# Side-chain changes in a minibinder against Salmolysin

The starting design is a 78-residue minibinder that lays a four-stranded sheet and its loops against a mostly helical site on Salmolysin, a protein from Bacillota. The target sequence may be just one domain of that protein.

Target: MEKDIRQSLQEHIFRLENRRRELMRPEYLRLGLTIGQGQPRILMYLLTEDGCSQREIAENCHLDVTTLSRTLDRLAEKGLLERRINPQSRRECQIFLTEEGRETAAEVCSCFRETEKKMCSGLTEKELEALDAGICRMLENLTEA

Starting design: EVLFSSDPEEAFRRNEERLRELARKYGVNLSFEDLEFEKYRRFARSGIAWGVFRVEGRRFFFMLDDRDNIRLFELRRR

Predicted starting complex, target first:
């Protein structure tokens, strides 16, 4: 029986994300990171945007506020980041990576980039652009106004 | 353009103008002759290199990649 392309696409999206996580898991564990709470994503984001508010991190890392608050606490406990009082708004802390946090984040970025290069191997720029455009449209379709 | 070398001074020199421009936001004029490299890691498969250097008693983290991204941050004093 021939499978419908939409069913096939959903199955492959699921399997692709699981495979990416499996490839990155050993390195994340070696770095002392907890899996499934967004720790690698937060570290990578902070390496590009130092001094962010918690709200900015939640928005750009696509994490809910409760999960983010706990994850930031755990990263701070590990000495990878710290909260500082925002001099322009005492109600909003700024989040900064520590020296160890930057080194860890760079290694997370390396792991992520290596997996990305493997995943995209053998695809042309046009194929990558088409995949990205299609995935973006699917995300828009699932985002209710 | 990012060039990956086992020598951090060579990697810095090839990207010196951009790193110097980034350092200006910290009020520092970088000279490669005054730099002391503390750490340097190169990840050829991922196309990333990062390091820590010291200049005039101030410490900086830098990161380069093979997509023309360069990052520079001053490390806080302990």
């Amino acid at each position: 029986m021939e499978k419908d392309i939409r069913q096939s696409l959903q199955e492959h999206i699921f399997r692709l994300e699981n495979r990416r996580r499996e490839l990155m898991r050993p390195e994340y564990l070696r770095l002392g990171l907890t899996i499934g709470q967004g720790q690698p994503r937060i570290l990578m984001y902070l390496l590009t945007e130092d001094g962010c508010s918690q709200r900015e991190i939640a928005e750009n890392c696509h994490l809910d506020v409760t999960t983010l608050s706990r994850t930031l606490d755990r990263l701070a406990e590990k000495g990878l980041l710290e909260r500082r009082i925002n001099p322009q708004s005492r109600r909003e802390c700024q989040i900064f990576l520590t020296e160890e946090g930057r080194e860890t984040a760079a290694e997370v970025c390396s792991c992520f980039r290596e997996t990305e290069k493997k995943m995209c191997s053998g695809l042309t720029e046009k194929e990558l652009e088409a995949l990205d455009a299609g995935i973006c449209r699917m995300l828009e379709n699932l985002t209710e106004a | 353009e990012v060039l990956f070398s086992s020598d951090p001074e060579e990697a810095f020199r090839r990207n010196e103008e951009r790193l110097r421009e980034l350092a200006r936001k910290y009020g520092v004029n970088l000279s490669f002759e005054d730099l002391e490299f503390e750490k340097y890691r190169r990840f050829a498969r991922s196309g990333i290199a990062w390091g820590v250097f010291r200049v005039e008693g101030r410490r900086f983290f830098f990161m380069l990649d093979d997509r023309d991204n360069i990052r520079l941050f001053e490390l806080r004093r302990r």

Binder Ile48, Trp50, Phe61, Met63 and Phe73 cover a patch formed by target Leu47, Arg102, Ala106 and Cys109. Around it, binder Lys39, Arg59 and Arg78 pair with target Glu99, while binder Asp65 and Asp66 pair with target Arg113.

All structures and outcomes here come from computational prediction, and none has been tested experimentally. Every change is made in the binder, and each candidate is compared with the parent sequence, the best design up to that point.

## Phenylalanine 32 to leucine, methionine 63 to phenylalanine

This pair is expected to help. On the third strand, Phe63 meets the same target residues as methionine did: Leu47, Ala106 and Cys109. A rigid ring may fill this nonpolar patch better, though the loop change at 32, away from the interface, could contribute. Both changes enter the parent sequence.

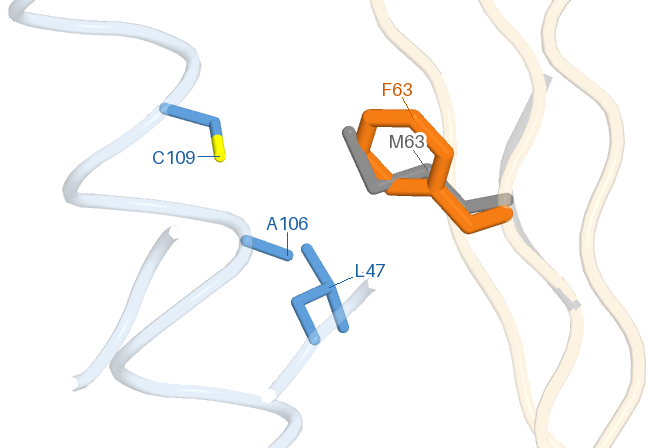
Methionine 63 to phenylalanine beside target Leu47, Ala106 and Cys109, with the old side chain gray, the new one orange and target residues blue. Only one of the repeated predictions is pictured each time, with dashes for its possible hydrogen bonds; the text follows the consensus of the predictions, so the two can differ.

## Phenylalanine 43 to methionine, arginine 71 to glutamate

The candidate is expected to hurt badly. Phe43, on the first strand, rests against target Glu107 and Ser110, which methionine only grazes. On the fourth strand, Glu71 gives up arginine's contact with target Thr48, perhaps repelled by nearby target Glu49 and Asp50. The salt bridges of binder Asp65 and Arg67 also disappear.

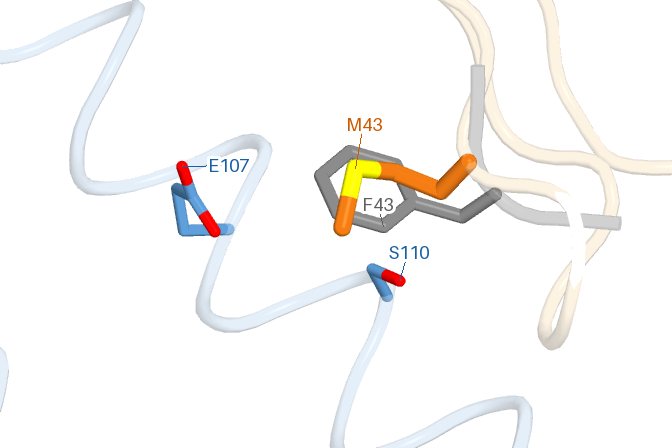
Phenylalanine 43 to methionine, with target Glu107 and Ser110.

## Arginine 67 to valine, arginine 76 to glutamate

These loop changes are expected to hurt. Valine loses Arg67's salt bridge to target Glu116 and hardly reaches target Arg113. Glu76 turns a like-charge encounter with target Arg84 into a salt bridge, but now faces target Glu82, so it may only exchange one repulsion for another.

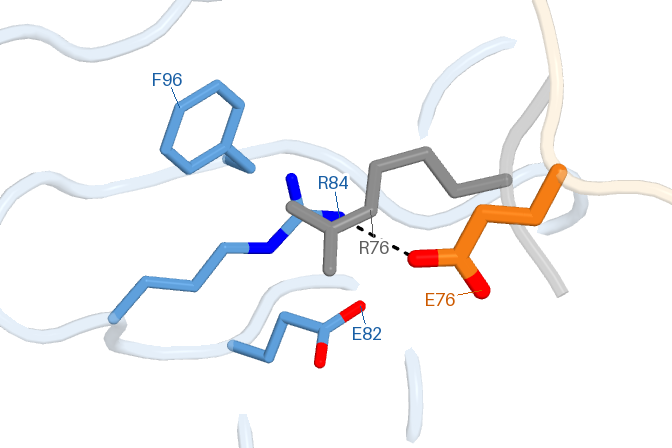
Arginine 76 to glutamate, with target Glu82, Arg84 and Phe96.

## Phenylalanine 4 to leucine, arginine 42 to tyrosine, phenylalanine 73 to tyrosine

Together, these are expected to help. Tyr73, on the fourth strand, keeps the ring's contacts with target Leu47, Asp50 and Arg102 and adds a hydrogen bond to the Leu47 backbone. That bond is a plausible cause, although it is not separated from the changes at 4 and 42, neither of which steadily touches the target. Binder Arg76 also gains a salt bridge to target Glu82. All three changes are carried forward.

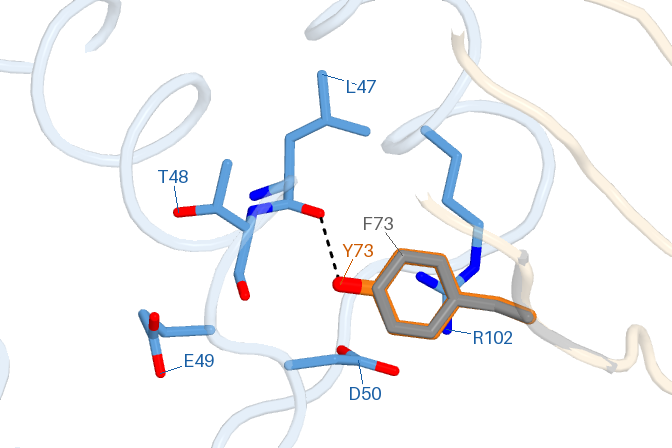
Phenylalanine 73 to tyrosine, with target Leu47, Thr48, Glu49, Asp50 and Arg102.

## Leucine 3 to valine, aspartate 68 to asparagine

Little difference is expected. Neither position, in a loop and on the fourth strand respectively, makes lasting contact with the target before or after. Contacts elsewhere shuffle, and the parent sequence stays.

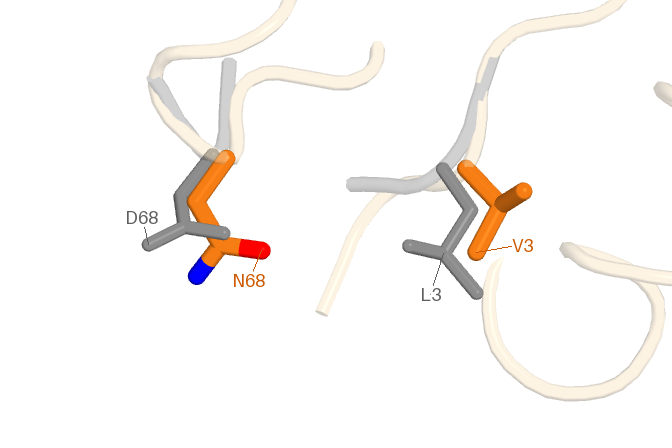
Leucine 3 to valine and aspartate 68 to asparagine, with no target residue near enough to draw.

## Arginine 41 to lysine, phenylalanine 61 to tyrosine, arginine 76 to lysine

This combination is expected to hurt considerably. Phe61, on the third strand, touches target Leu47, Arg102 and Glu103, whereas tyrosine retains only Arg102, suggesting that its hydroxyl fits poorly. Lys76 loses the bridge to target Glu82 yet remains near the positive Arg84. A new bridge from Lys41 to target Glu107 apparently cannot compensate.

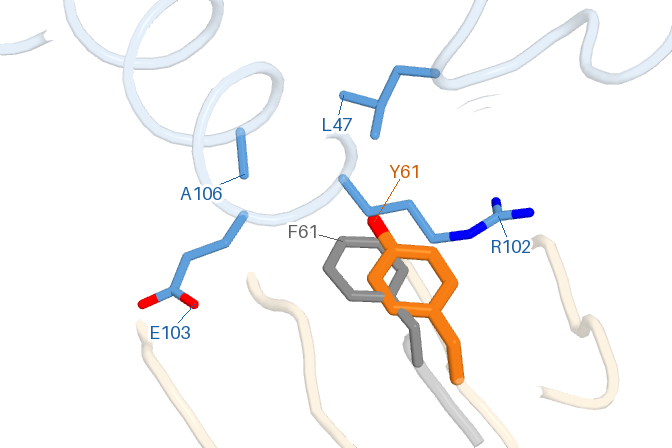
Phenylalanine 61 to tyrosine, with target Leu47, Arg102, Glu103 and Ala106.

## Serine 46 to phenylalanine, phenylalanine 61 to leucine, aspartate 66 to glycine

These are expected to hurt severely, and the binder can no longer be placed reliably. In the parent sequence, loop residue Ser46 hydrogen-bonds to target Ser110, where a ring might crowd the helix. Glycine removes the charge with which Asp66 bridges target Arg113 and Lys117, and leucine removes the ring at 61. Any of these could be responsible.

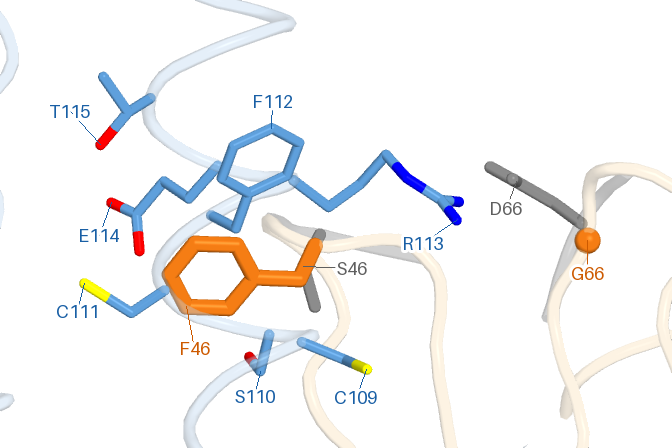
Serine 46 to phenylalanine and aspartate 66 to glycine, overlaid on the parent sequence's pose beside target Cys109 through Thr115.

## Phenylalanine 43 to alanine, arginine 71 to isoleucine

The pair is expected to hurt greatly. The binder adopts a different pose: Ala43 leaves target Glu107 and Ser110 and just brushes Glu103, while Ile71 lies against target Cys109 and Arg113 instead of Thr48. Arg71 may help set the sheet's position, but its replacement again comes with a change at 43.

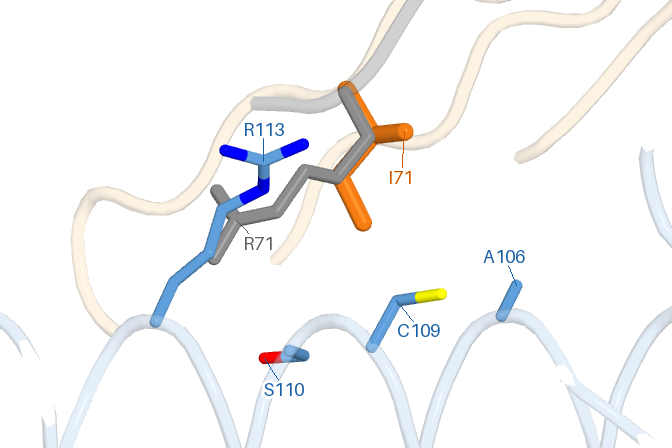
Arginine 71 to isoleucine, with the old binder overlaid on the new pose, near target Ala106, Cys109, Ser110 and Arg113.

## Leucine 35 to valine, aspartate 68 to asparagine

This candidate is expected neither to help nor to hurt. Loop position 35, like 68, stays clear of the target with either side chain, which probably explains the tolerance. Neither change is kept.

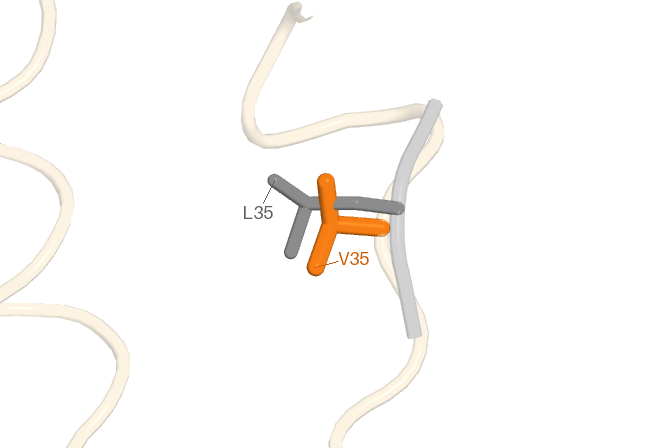
Leucine 35 to valine, too far from the target for any of its residues to appear.

## Valine 52 to phenylalanine, leucine 75 to phenylalanine, arginine 78 to leucine

The set is expected to hurt substantially. Phe52, on the second strand, reaches target Glu99, and Phe75 touches it as leucine did, but Leu78 loses the terminal arginine's salt bridge to it. Surrounding a carboxylate with nonpolar groups while removing a charged partner is probably costly. Binder Ser46 also loses its hydrogen bond to target Ser110.

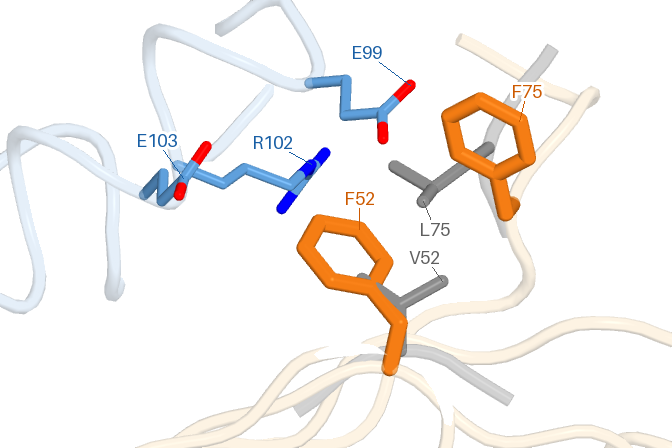
Leucine 75 to phenylalanine and valine 52 to phenylalanine, with target Glu99, Arg102 and Glu103.

## Isoleucine 48 to proline, arginine 76 to tyrosine

These changes are expected to hurt a great deal. Pro48 still meets target Cys109 and Ser110, but proline lacks a backbone NH and may distort the second strand. The pose shifts, and binder Arg45 and Ser46 lose their polar links to target Glu114 and Ser110. Tyr76 drops the Glu82 bridge and only skims target Arg84.

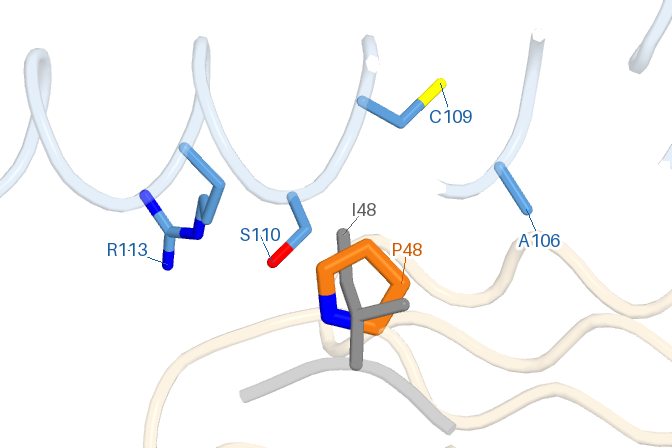
Isoleucine 48 to proline, with target Ala106, Cys109, Ser110 and Arg113.

## Tryptophan 50 to arginine, leucine 75 to histidine

This pair is expected to hurt severely, leaving no dependable binding position. Trp50, on the second strand, covers target Glu103 and Ala106 in the parent sequence. Arginine might suit the glutamate but would probably cover the alanine poorly. Histidine's effect beside target Glu99 cannot be separated out.

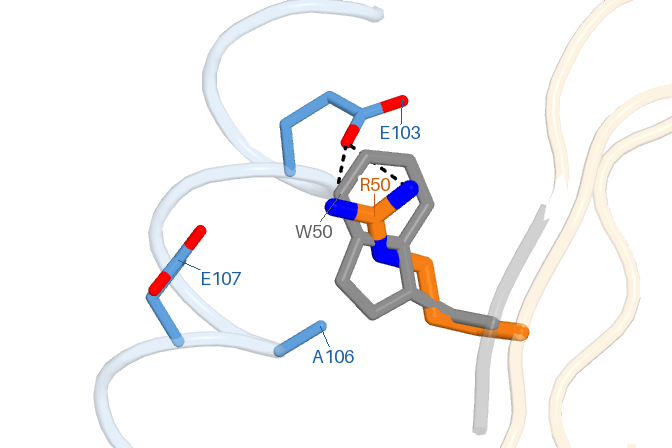
Tryptophan 50 to arginine, with target Glu103, Ala106 and Glu107.

## Phenylalanine 61 to leucine, arginine 76 to tyrosine

Here the changes are expected to hurt heavily, and the prediction settles on no trustworthy arrangement. Leucine may underfill the space between target Leu47 and Arg102, while tyrosine cannot form a salt bridge to target Glu82. Tyr76 still allowed a pose when paired with Pro48, which points suspicion toward Leu61.

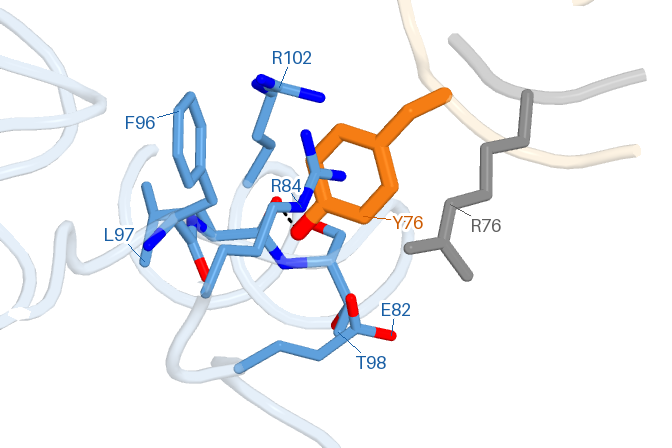
Arginine 76 to tyrosine, with target Glu82, Arg84, Phe96, Leu97, Thr98 and Arg102.

## Phenylalanine 61 to histidine, arginine 76 to glutamate

The candidate is expected to hurt markedly. His61 hydrogen-bonds to the backbone of target Leu47 and still touches Arg102, but loses phenylalanine's close fit against Leu47 and Glu103. Glu76 bridges to target Arg84 in place of Glu82. The new polar bonds seem a poor trade for the lost contacts.

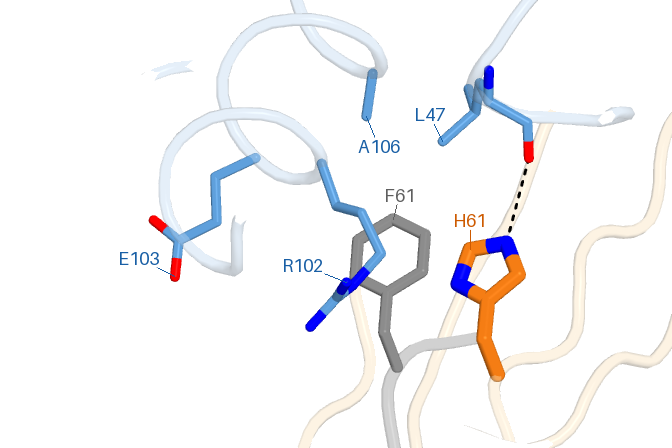
Phenylalanine 61 to histidine, with target Leu47, Arg102, Glu103 and Ala106.

## Leucine 3 to valine, phenylalanine 43 to serine

These are expected to help. Ser43 gives up the ring's contact with target Glu107 and scarcely reaches Ser110, while binder Trp50 now extends to Glu107. Val3 remains off the interface and was part of a neutral pair earlier, so serine is the likelier contributor, though the contacts do not clearly explain the gain. Since the ring is dispensable, the earlier setbacks with methionine and alanine may owe more to losing Arg71. Both changes join the parent sequence.

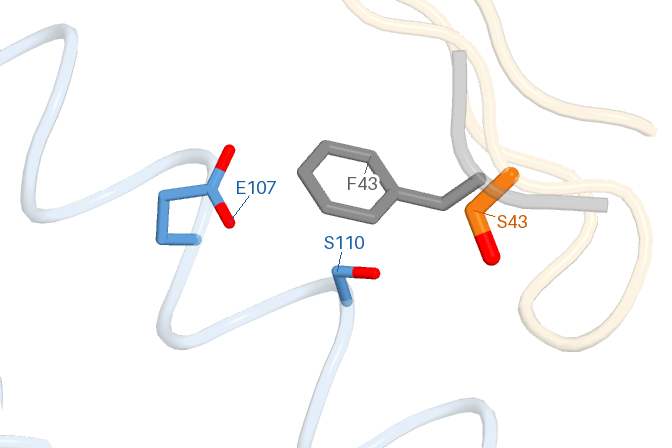
Phenylalanine 43 to serine, with target Glu107 and Ser110.

## Phenylalanine 61 to tryptophan, aspartate 65 to lysine

This pair is expected to hurt drastically, and no reliable placement emerges. Tryptophan may be too bulky between target Leu47 and Arg102. Further along the third strand, lysine puts a positive charge where Asp65 formed a salt bridge with target Arg113. Either could disrupt the interface.

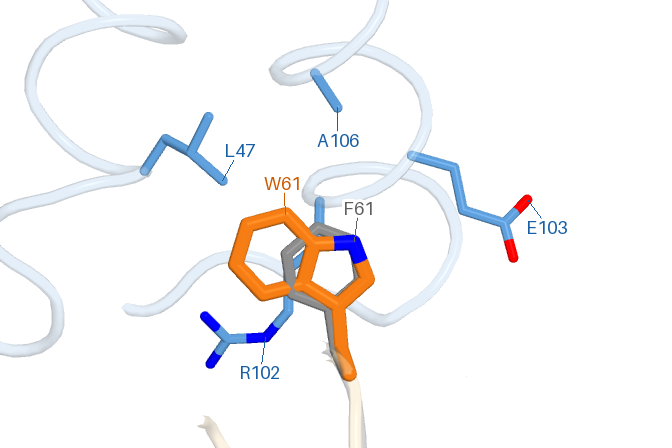
Phenylalanine 61 to tryptophan, overlaid on the parent sequence's pose, with target Leu47, Arg102, Glu103 and Ala106.

## Arginine 59 to asparagine, leucine 75 to methionine, arginine 76 to leucine

The combination is expected to hurt. Met75 preserves leucine's contact with target Glu99, but Asn59, on the third strand, loses its salt bridge to that residue, and Leu76 loses the one to target Glu82. Withdrawing positive charge from these acidic neighbors is the likely cost.

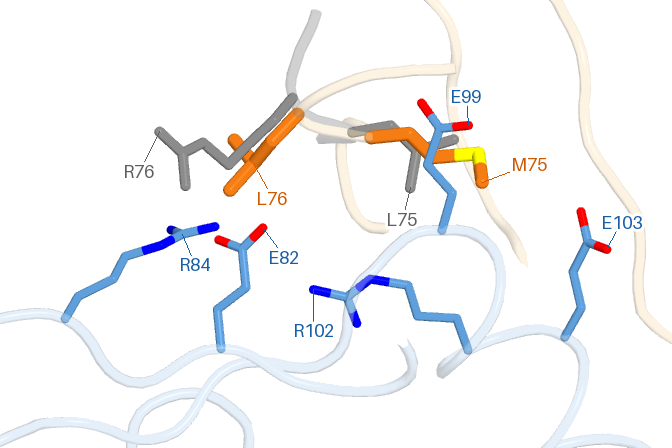
Leucine 75 to methionine and arginine 76 to leucine, with target Glu82, Arg84, Glu99, Arg102 and Glu103.

## Lysine 39 to tyrosine, arginine 67 to tyrosine

These changes are expected to hurt. Tyr39, on the first strand, hydrogen-bonds to target Glu103, and Tyr67 does the same with target Glu116. Each replaces a salt bridge, and neutral hydroxyls may serve these carboxylates less well. Binder Trp50 also loses its hydrogen bond to target Glu107.

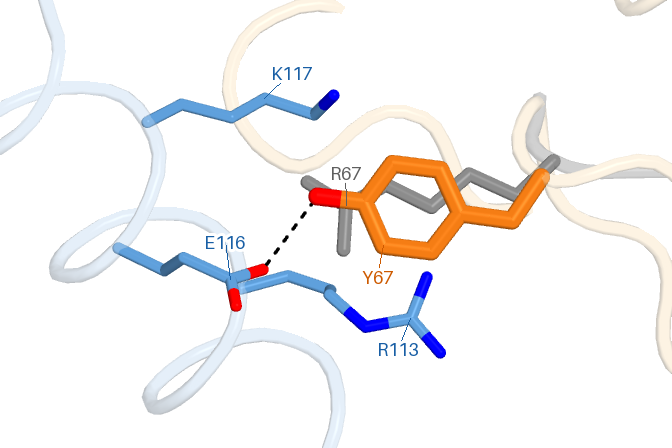
Arginine 67 to tyrosine, with target Arg113, Glu116 and Lys117.

## The resulting design

The best design carries Val3, Leu4, Leu32, Tyr42, Ser43, Phe63 and Tyr73. It is predicted to be far better than the start, with a confidently modelled interface.

Final sequence: EVVLSSDPEEAFRRNEERLRELARKYGVNLSLEDLEFEKYRYSARSGIAWGVFRVEGRRFFFFLDDRDNIRLYELRRR

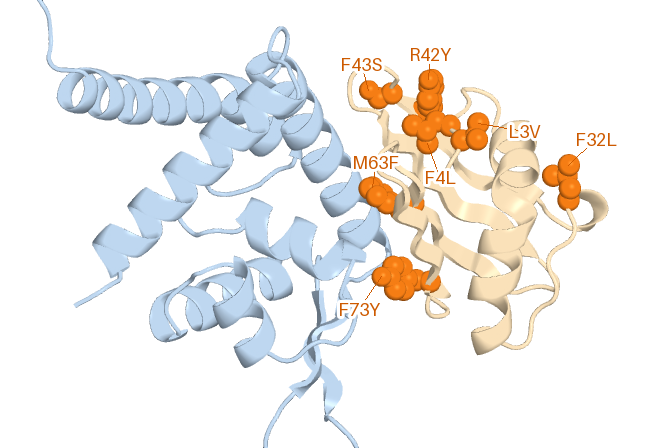
The final complex, with the target pale blue, the binder pale orange and side chains that differ from the start as orange spheres.

## What this target wants from a binder

The predictions favor a nonpolar, largely aromatic center over target Leu47, Ala106 and Cys109, built from binder Ile48, Trp50, Phe61 and Phe63. At its edge, Tyr73 offers a hydroxyl to the target backbone. Small, polar Ser46 suits target Ser110, and position 43 can also be serine.

Around that center, they favor complementary charges: binder Lys39 for target Glu103, Arg59 and Arg78 for Glu99, Arg67 for Glu116, Arg76 for Glu82, and Asp65 and Asp66 for Arg113, with Asp66 also reaching Lys117. Binder Arg71 beside target Thr48 appears worth keeping.

They disfavor proline at 48, arginine at 50, a bulky ring at 46, and neutralizing or reversing the surrounding charges. Every candidate replacing Phe61 or Arg76 is expected to hurt, even when it gains a hydrogen bond or salt bridge. Because changes always come in groups, these preferences for individual positions remain inferences.